# Reading a minibinder interface on a Bosea anti-sigma factor

The surface covered by the binder combined a helix, the edge of some strands and several neighbouring loops, with exposed leucines lying among polar and charged groups. It belonged to an anti-sigma factor from an unclassified Bosea, possibly a single domain of that protein.

Target sequence: MTGSARDTLLARDLLSAHLRSLQQESPIQVASSDAHTVKPWFAGKVDFSPEVRDLAAQGYPLLGGRLDTIAGRRVGVLVYKRRLHLINVFAWASDAPDTAPALTKRNGYNLLSWTRGGVVYTAVSDLDGDELKQLSQML

Starting minibinder, 91 residues: SREEEVREIRREILEGFRLQREIVEGGGSEEERRRFEELARRLEESFERLAAPPPRPEDVRLYWLLKAFLRQAGRSERFEADFRRIDEALP

Predicted starting complex, target first:
């Protein structure tokens, strides 16, 4: 499978998971009612420690977290909101080196991916791409 | 009631997603395709009513679902300016 075909399948799966989260009663399994509840909630549930920051003062309140499955692997999800946009930040462990954010688009949604500190993050939202990059810089 | 209207629109959106999945994955019968088209037209009309000023904060999740459906159905282009206006009208 080529890199382009693999990237297309991954983008499809991530967008599908984002759309499913909109259709559920709740996009979160742990609420960010206490600023320090989400990061420790992931302990024992995933094999990495995601960076978790409440960015409400910057206009990106953290709603909470959940577990999800992408291409058969368990991933962590950080759920943010900005105005009327839900933002799912999918996260999983990786051996890849750090990378700058790379934006792709699919069906009116932006998918922004970056690797930092042994974790791949992909933010999926219909939020403007520049604002989504801003979120990635503040995490 | 308003609450009943919102619940009905939500049910229609979820049915719309279900039908679209069946059509894409299974080819869909002529009847399923007709039901999808009728449902999509009804949801376009529902969005037009919800887009009328002023935007209502309590409708946020319904807006998320309607936008998602219309985009996935290929029916969003004429509404994209409205999506932006609604998104920008709330803090």
């Amino acid at each position: 499978m080529t890199g382009s075909a693999r990237d297309t399948l991954l983008a499809r799966d991530l967008l599908s998971a984002h759309l499913r989260s909109l259709q559920q009663e709740s996009p979160i399994q742990v609420a960010s009612s206490d600023a320090h509840t989400v990061k420790p909630w992931f302990a024992g549930k995933v094999d990495f420690s995601p960076e978790v920051r409440d960015l409400a003062a910057q206009g990106y309140p953290l709603l909470g977290g959940r577990l999800d499955t992408i291409a058969g692997r368990r991933v962590g999800v950080l759920v943010y909101k900005r105005r009327l946009h839900l933002i799912n930040v999918f996260a999983w462990a990786s051996d890849a080196p750090d990378t700058a954010p790379a934006l792709t688009k699919r069906n009116g949604y932006n998918l922004l991916s970056w690797t930092r500190g042994g974790v791949v993050y992909t933010a999926v939202s219909d939020l403007d791409g520049d604002e989504l990059k801003q979120l990635s810089q503040m995490l | 009631s308003r609450e009943e209207e919102v619940r009905e629109i939500r049910r229609e959106i979820l049915e719309g997603f279900r039908l679209q999945r069946e059509i894409v994955e299974g080819g869909g019968s002529e009847e399923e395709r007709r039901r999808f088209e009728e449902l999509a037209r009804r949801l376009e009309e529902s969005f037009e009513r919800l887009a009328a000023p002023p935007p209502r904060p309590e409708d946020v999740r319904l807006y998320w679902l309607l936008k998602a459906f219309l985009r996935q159905a290929g029916r969003s282009e004429r509404f994209e300016a409205d999506f932006r206006r609604i998104d920008e009208a709330l803090p």

All structures and binding outcomes here were computed, not measured in the lab. Each variant was built from, and compared with, the best design so far, called the current lead. Substitutions always refer to the binder.

## W64Y

W64Y was predicted to leave the current lead the better binder. In helix 3, the tryptophan had rested against target L22, K81, L84, H85 and L86. Tyrosine kept the hydrogen bond to the L84 backbone but touched only L84 and H85, and binder D87 lost H85. In this setting, the smaller ring apparently covered the site less well.

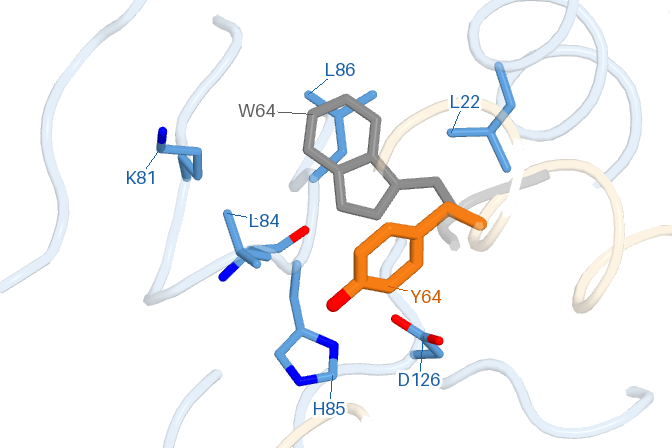
W64Y near target L22, K81 and L84 to L86, with the old side chain gray, the new one orange and target residues blue. Only one of the repeated predictions is pictured each time, with dashes for its possible hydrogen bonds; the text counts only contacts that most of the models share.

## K67R, Q72R and P91W

With K67R, Q72R and P91W, the modelled complex was far less stable. In helix 3, K67 had formed a salt bridge with target D126 and Q72 had touched L19, while terminal P91 grazed target R83. All three side chains grew, but no reliable binding arrangement emerged to show which mattered.

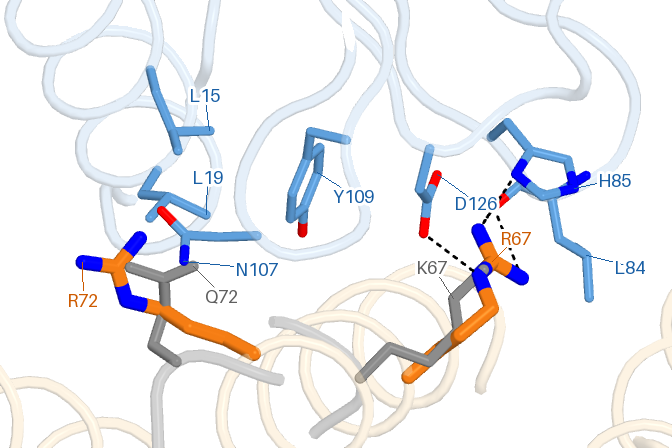
K67R and Q72R with target L19, Y109 and D126.

## F17H

For F17H, the computed verdict was unfavorable. The helix 1 phenylalanine had lain against target Q23, which histidine only brushed, and binder W64 lost target H85. A smaller, more polar ring probably covered the glutamine less effectively.

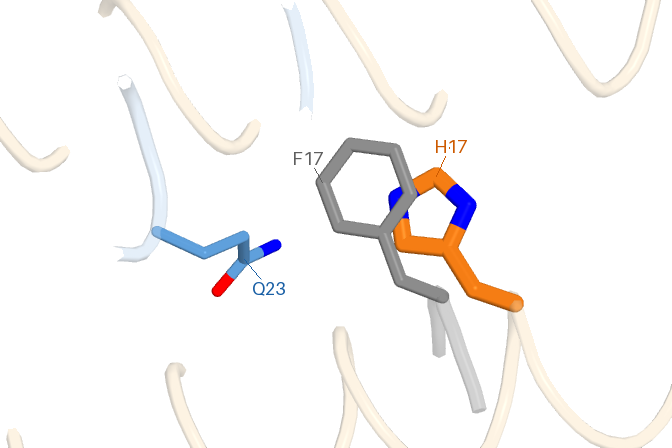
F17H beside target Q23.

## L90R

With L90R, the binder was predicted to hold the target more firmly. Near the binder's C-terminus, leucine had touched target L84, whereas arginine sat close to the like-charged target R83. Binder W64 also lost packing against L84 and H85. These contacts did not explain the gain, but L90R was carried forward.

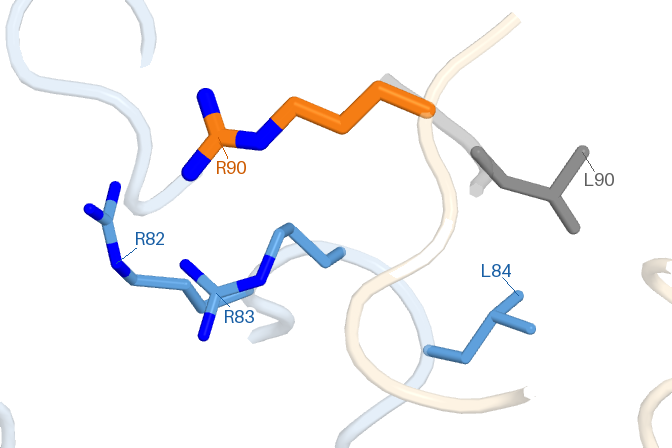
L90R with target R82, R83 and L84.

## A68I

With A68I applied, predicted binding was sharply reduced. The helix 3 alanine had grazed target L19, L22 and Y109. Isoleucine pressed against both leucines, but binder R10 and L14 lost target Q23. The branched side chain may have wedged helix 1 away, so that closer local packing cost contact elsewhere.

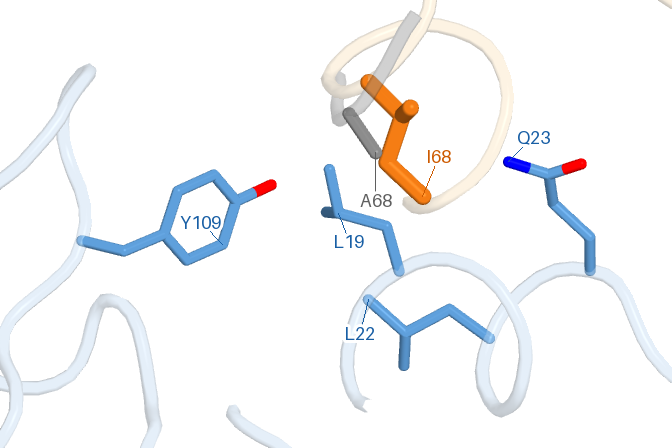
A68I among target L19, L22, Q23 and Y109.

## R61Y

R61Y was a predicted loss for binding. From helix 3, arginine had donated hydrogen bonds to the backbone of target Q24 and E25. Tyrosine leaned on P27 instead, and binder R71 lost target G108. A flexible hydrogen-bond donor probably suited this loop's exposed backbone better than a rigid ring.

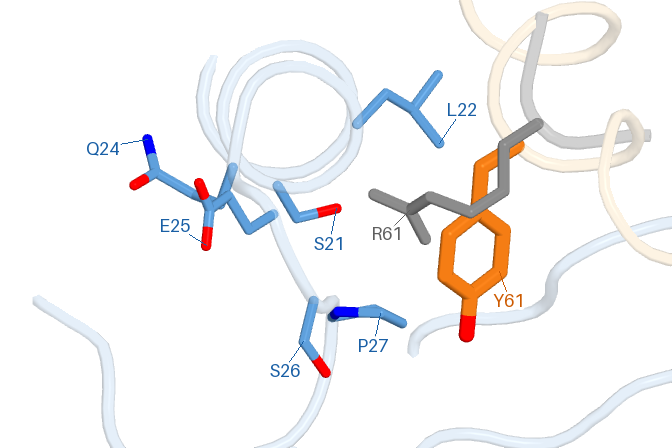
R61Y beside target Q24 to P27.

## R10L and V60E

Given R10L and V60E, the variant was expected to outperform the current lead. In helix 1, L10 gave up the arginine's hydrogen bond to the target Q23 backbone. In helix 3, E60 kept valine's contact with target L84 and added a salt bridge to K81. That charge pairing was a plausible benefit, though neither substitution was tested alone here. Both were kept.

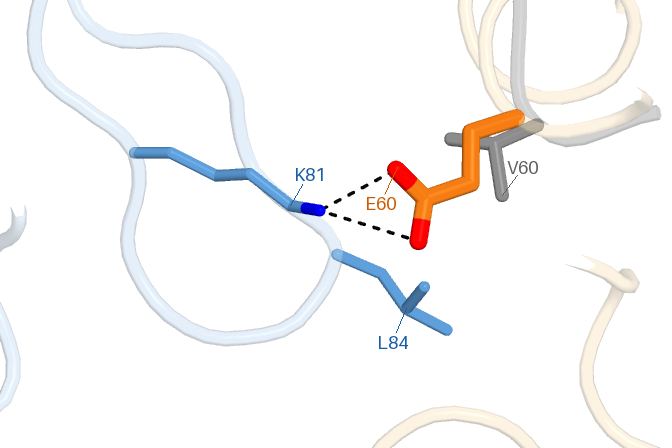
V60E with target K81 and L84.

## F17V, R61Q and K67E

Once the binder acquired F17V, R61Q and K67E, the computed complex was much less stable and had no dependable geometry. F17 had covered target Q23, R61 had bonded to the backbone from L22 to Q24, and K67 had paired with D126. Shorter side chains and an acid facing D126 could each have contributed.

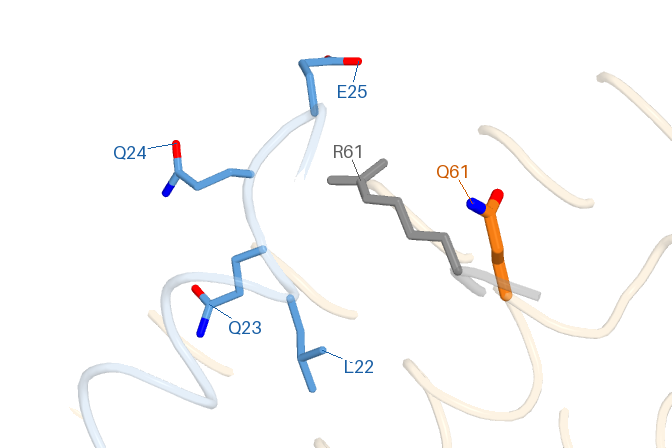
R61Q with target L22 to E25, the variant laid onto the earlier design's pose.

## L65I and K67H

For L65I and K67H, the predicted verdict was strongly unfavorable. In helix 3, L65 had nestled against target L22 and Q23, but isoleucine only skimmed L22. H67 scarcely reached target D126, the lysine's former partner, and binder W64 lost its bond to the L84 backbone. Altered branching and shorter reach may together have unsettled the helix.

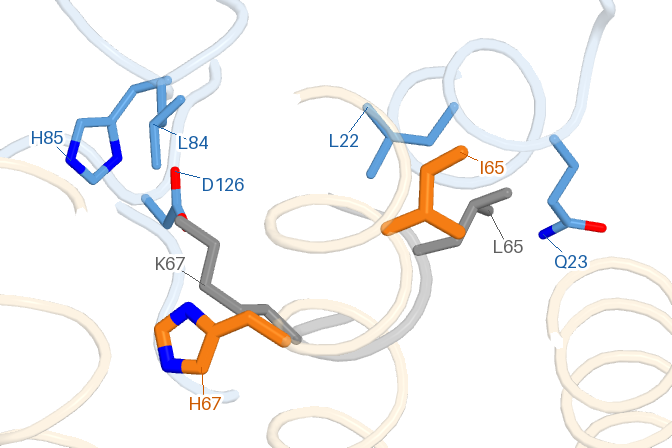
L65I and K67H with target L22, Q23 and D126.

## D87Y

With D87Y, the modelled binder held the target much less firmly. The helix 4 aspartate had formed a salt bridge with target R83. Tyrosine lay against L84 instead, and binder R90 lost that leucine. This basic loop seemed to favor a small acid over a bulky neutral ring.

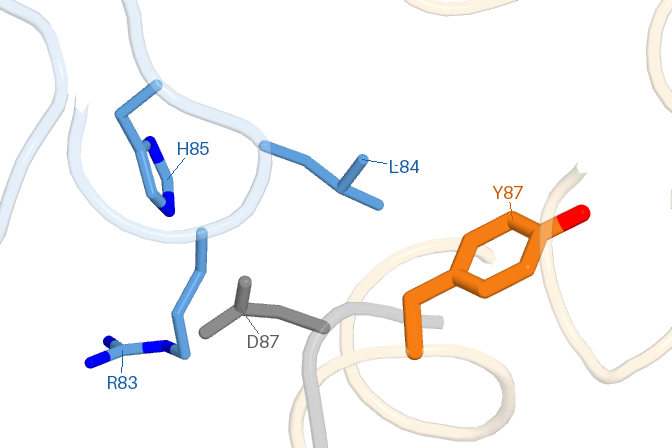
D87Y with target R83, L84 and H85.

## R61L, D87P and R90I

With R61L, D87P and R90I applied, expected binding fell steeply, and the binder could not be placed with confidence. The new side chains could supply neither R61's hydrogen bonds to the target backbone nor D87's salt bridge to target R83. R90 had touched target L84, and proline may also have distorted helix 4, so the cause remained unresolved.

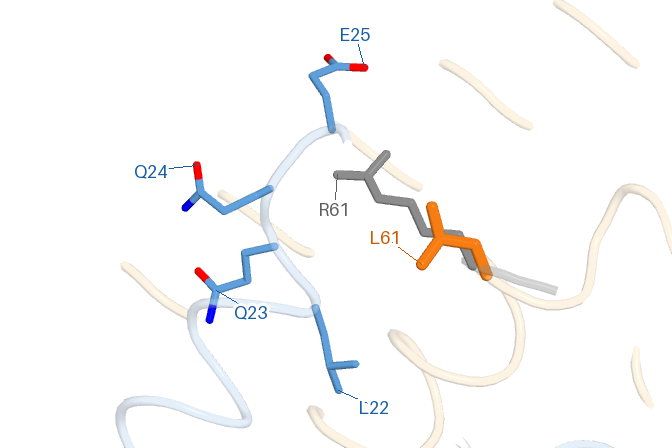
R61L with target L22 to E25, the variant laid onto the earlier design's pose.

## Y63F, W64Y and K67I

Together, Y63F, W64Y and K67I in helix 3 were a predicted gain for binding. F63 kept the contact with target L84, while I67 abandoned the salt bridge to D126. Y64 now hydrogen-bonded to D126 and to the L86 backbone, rather than the L84 backbone, and nestled among L22, L84, H85 and L86. Binder F83 gained target L84 and H85, although E60 lost its bridge to K81.

W64Y alone had fared worse in an earlier background. Removing the lysine perhaps freed D126 for the tyrosine hydroxyl, but no variant isolated that effect. All three substitutions were carried forward.

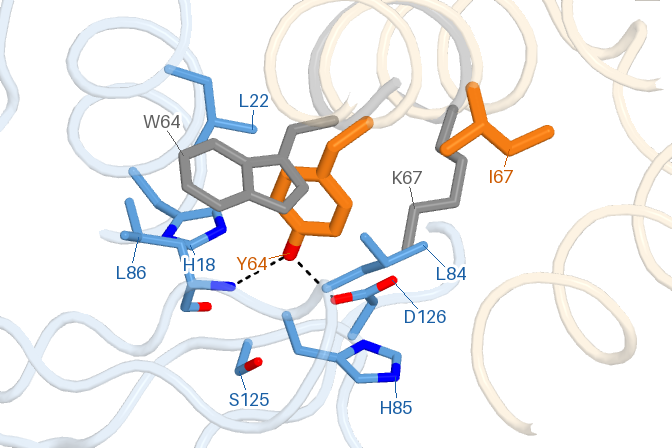
W64Y and K67I with target L22, L84 to L86 and D126.

## F17Y, A52L and Q72A

Against F17Y, A52L and Q72A, the current lead was predicted to remain much the better binder. Y17 reached beyond target Q23 to L19 and L22, while loop position 52 still made no lasting contact. A72 touched target Y109 but lost the glutamine's contacts with L19 and the N107 backbone. The binder shifted and Y64 lost D126, which probably outweighed the new packing.

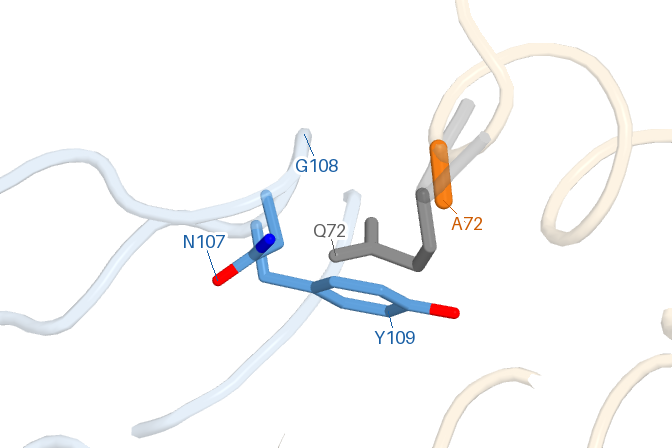
Q72A with target N107, G108 and Y109, the old binder laid onto the new pose.

## E60V

When the binder acquired E60V, the predicted complex was far less stable, with no trustworthy placement. Glutamate had touched target L84, as valine did in the starting design, so the contacts did not explain the drop. Its negative charge may have become important in this background, with target K81 and binder R90 close together.

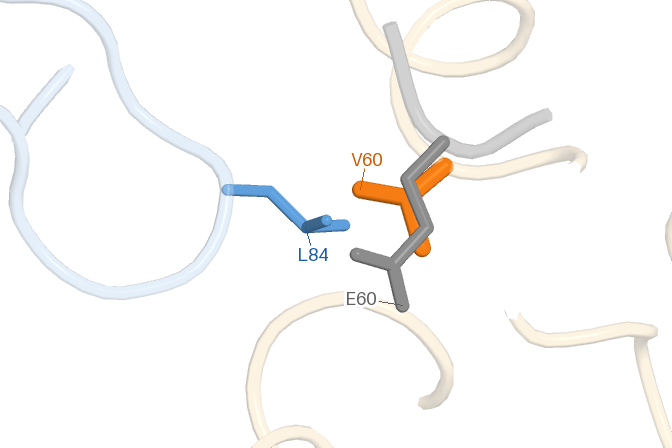
E60V beside target L84, the variant laid onto the earlier design's pose.

## R90K

For R90K, the computed verdict was about neutral. Lysine kept the arginine's packing against target R83 and L84 without its close approach to the like-charged K81. Either long, basic side chain appeared adequate, and the current lead kept arginine.

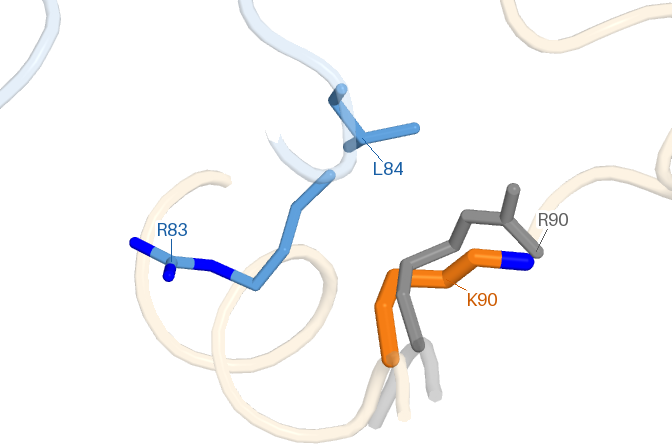
R90K with target R83 and L84.

## E60Y, Q72W and D87I

With E60Y, Q72W and D87I, the predicted hold on the target was far weaker, and no convincing arrangement was found. E60 had touched target L84, Q72 had engaged L19 and N107, and D87 had bonded to R83, L84 and H85. Removing both acids near a basic loop was a plausible cause, as was crowding by tryptophan.

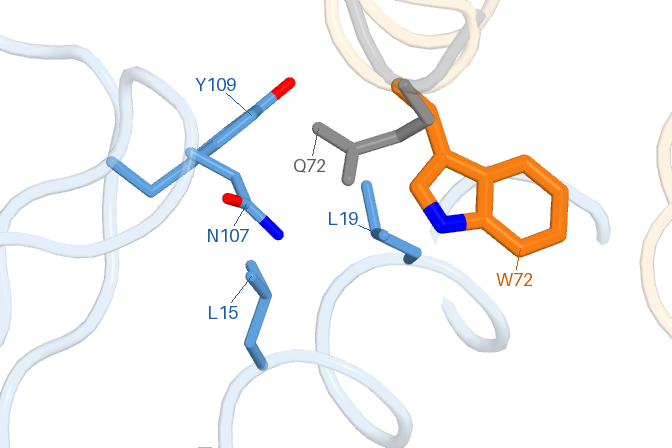
Q72W with target L15, L19, N107 and Y109, the variant laid onto the earlier design's pose.

## F17L, E60Y and L65F

With F17L, E60Y and L65F applied, modelled binding was greatly reduced and the binder's position became uncertain. F17 and L65 had both met target Q23, with L65 also against L22, and E60 had touched L84. Reshaped packing, the lost charge or both may have been responsible.

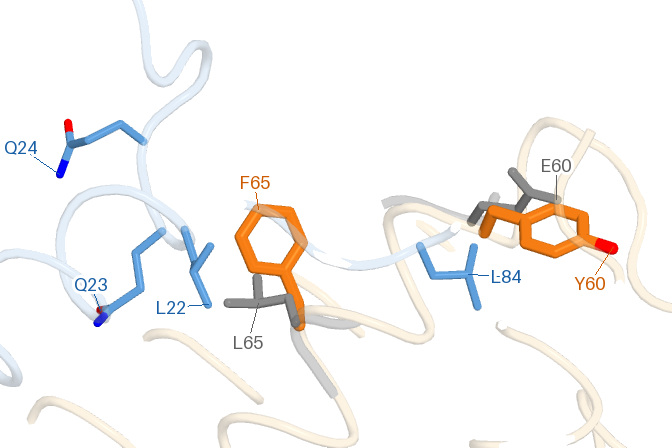
L65F and E60Y with target L22, Q23 and L84, the variant laid onto the earlier design's pose.

## The final design

The best design carried R10L, V60E, Y63F, W64Y, K67I and L90R. It was predicted to bind far better than the starting design, with a confidently modelled interface.

Final sequence: SREEEVREILREILEGFRLQREIVEGGGSEEERRRFEELARRLEESFERLAAPPPRPEDERLFYLLIAFLRQAGRSERFEADFRRIDEARP

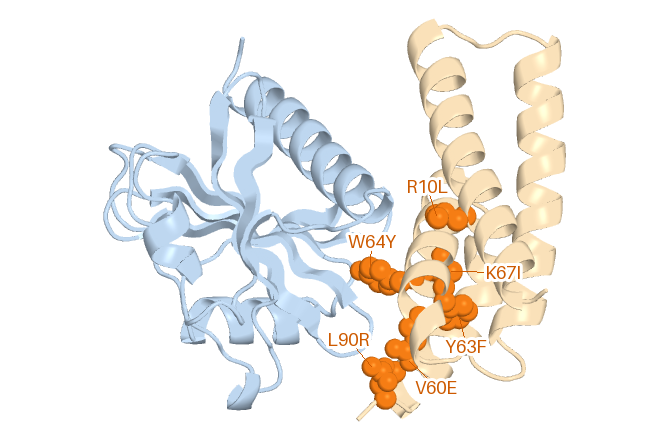
The whole final complex, with the target pale blue, the binder pale orange and side chains that differ from the start as orange spheres.

## What the predictions favored for this target

Binder helix 3 carried most of the interface. The predictions favored an aromatic residue at 64, between target L22 and the L84 to L86 segment, with tyrosine preferred only in the variant that also had F63 and I67. Binder F63 and F83 covered target L84, while L14, F17 and L65 covered target Q23.

Around this core, they favored polar side chains with defined partners: binder R61 for the Q24 and E25 backbone, and D87 for target R83 and H85. Binder R71 paired with target D126 and Q72 bonded to the N107 backbone, though neither was changed alone. Glutamate was favored at binder position 60, and either arginine or lysine served at 90.

The predictions argued against a bulky branched residue at binder position 68, histidine at 17, tyrosine at 61, and neutral replacements for the acids at 60 and 87. Added hydrophobic contact did not pay when established contacts were lost elsewhere.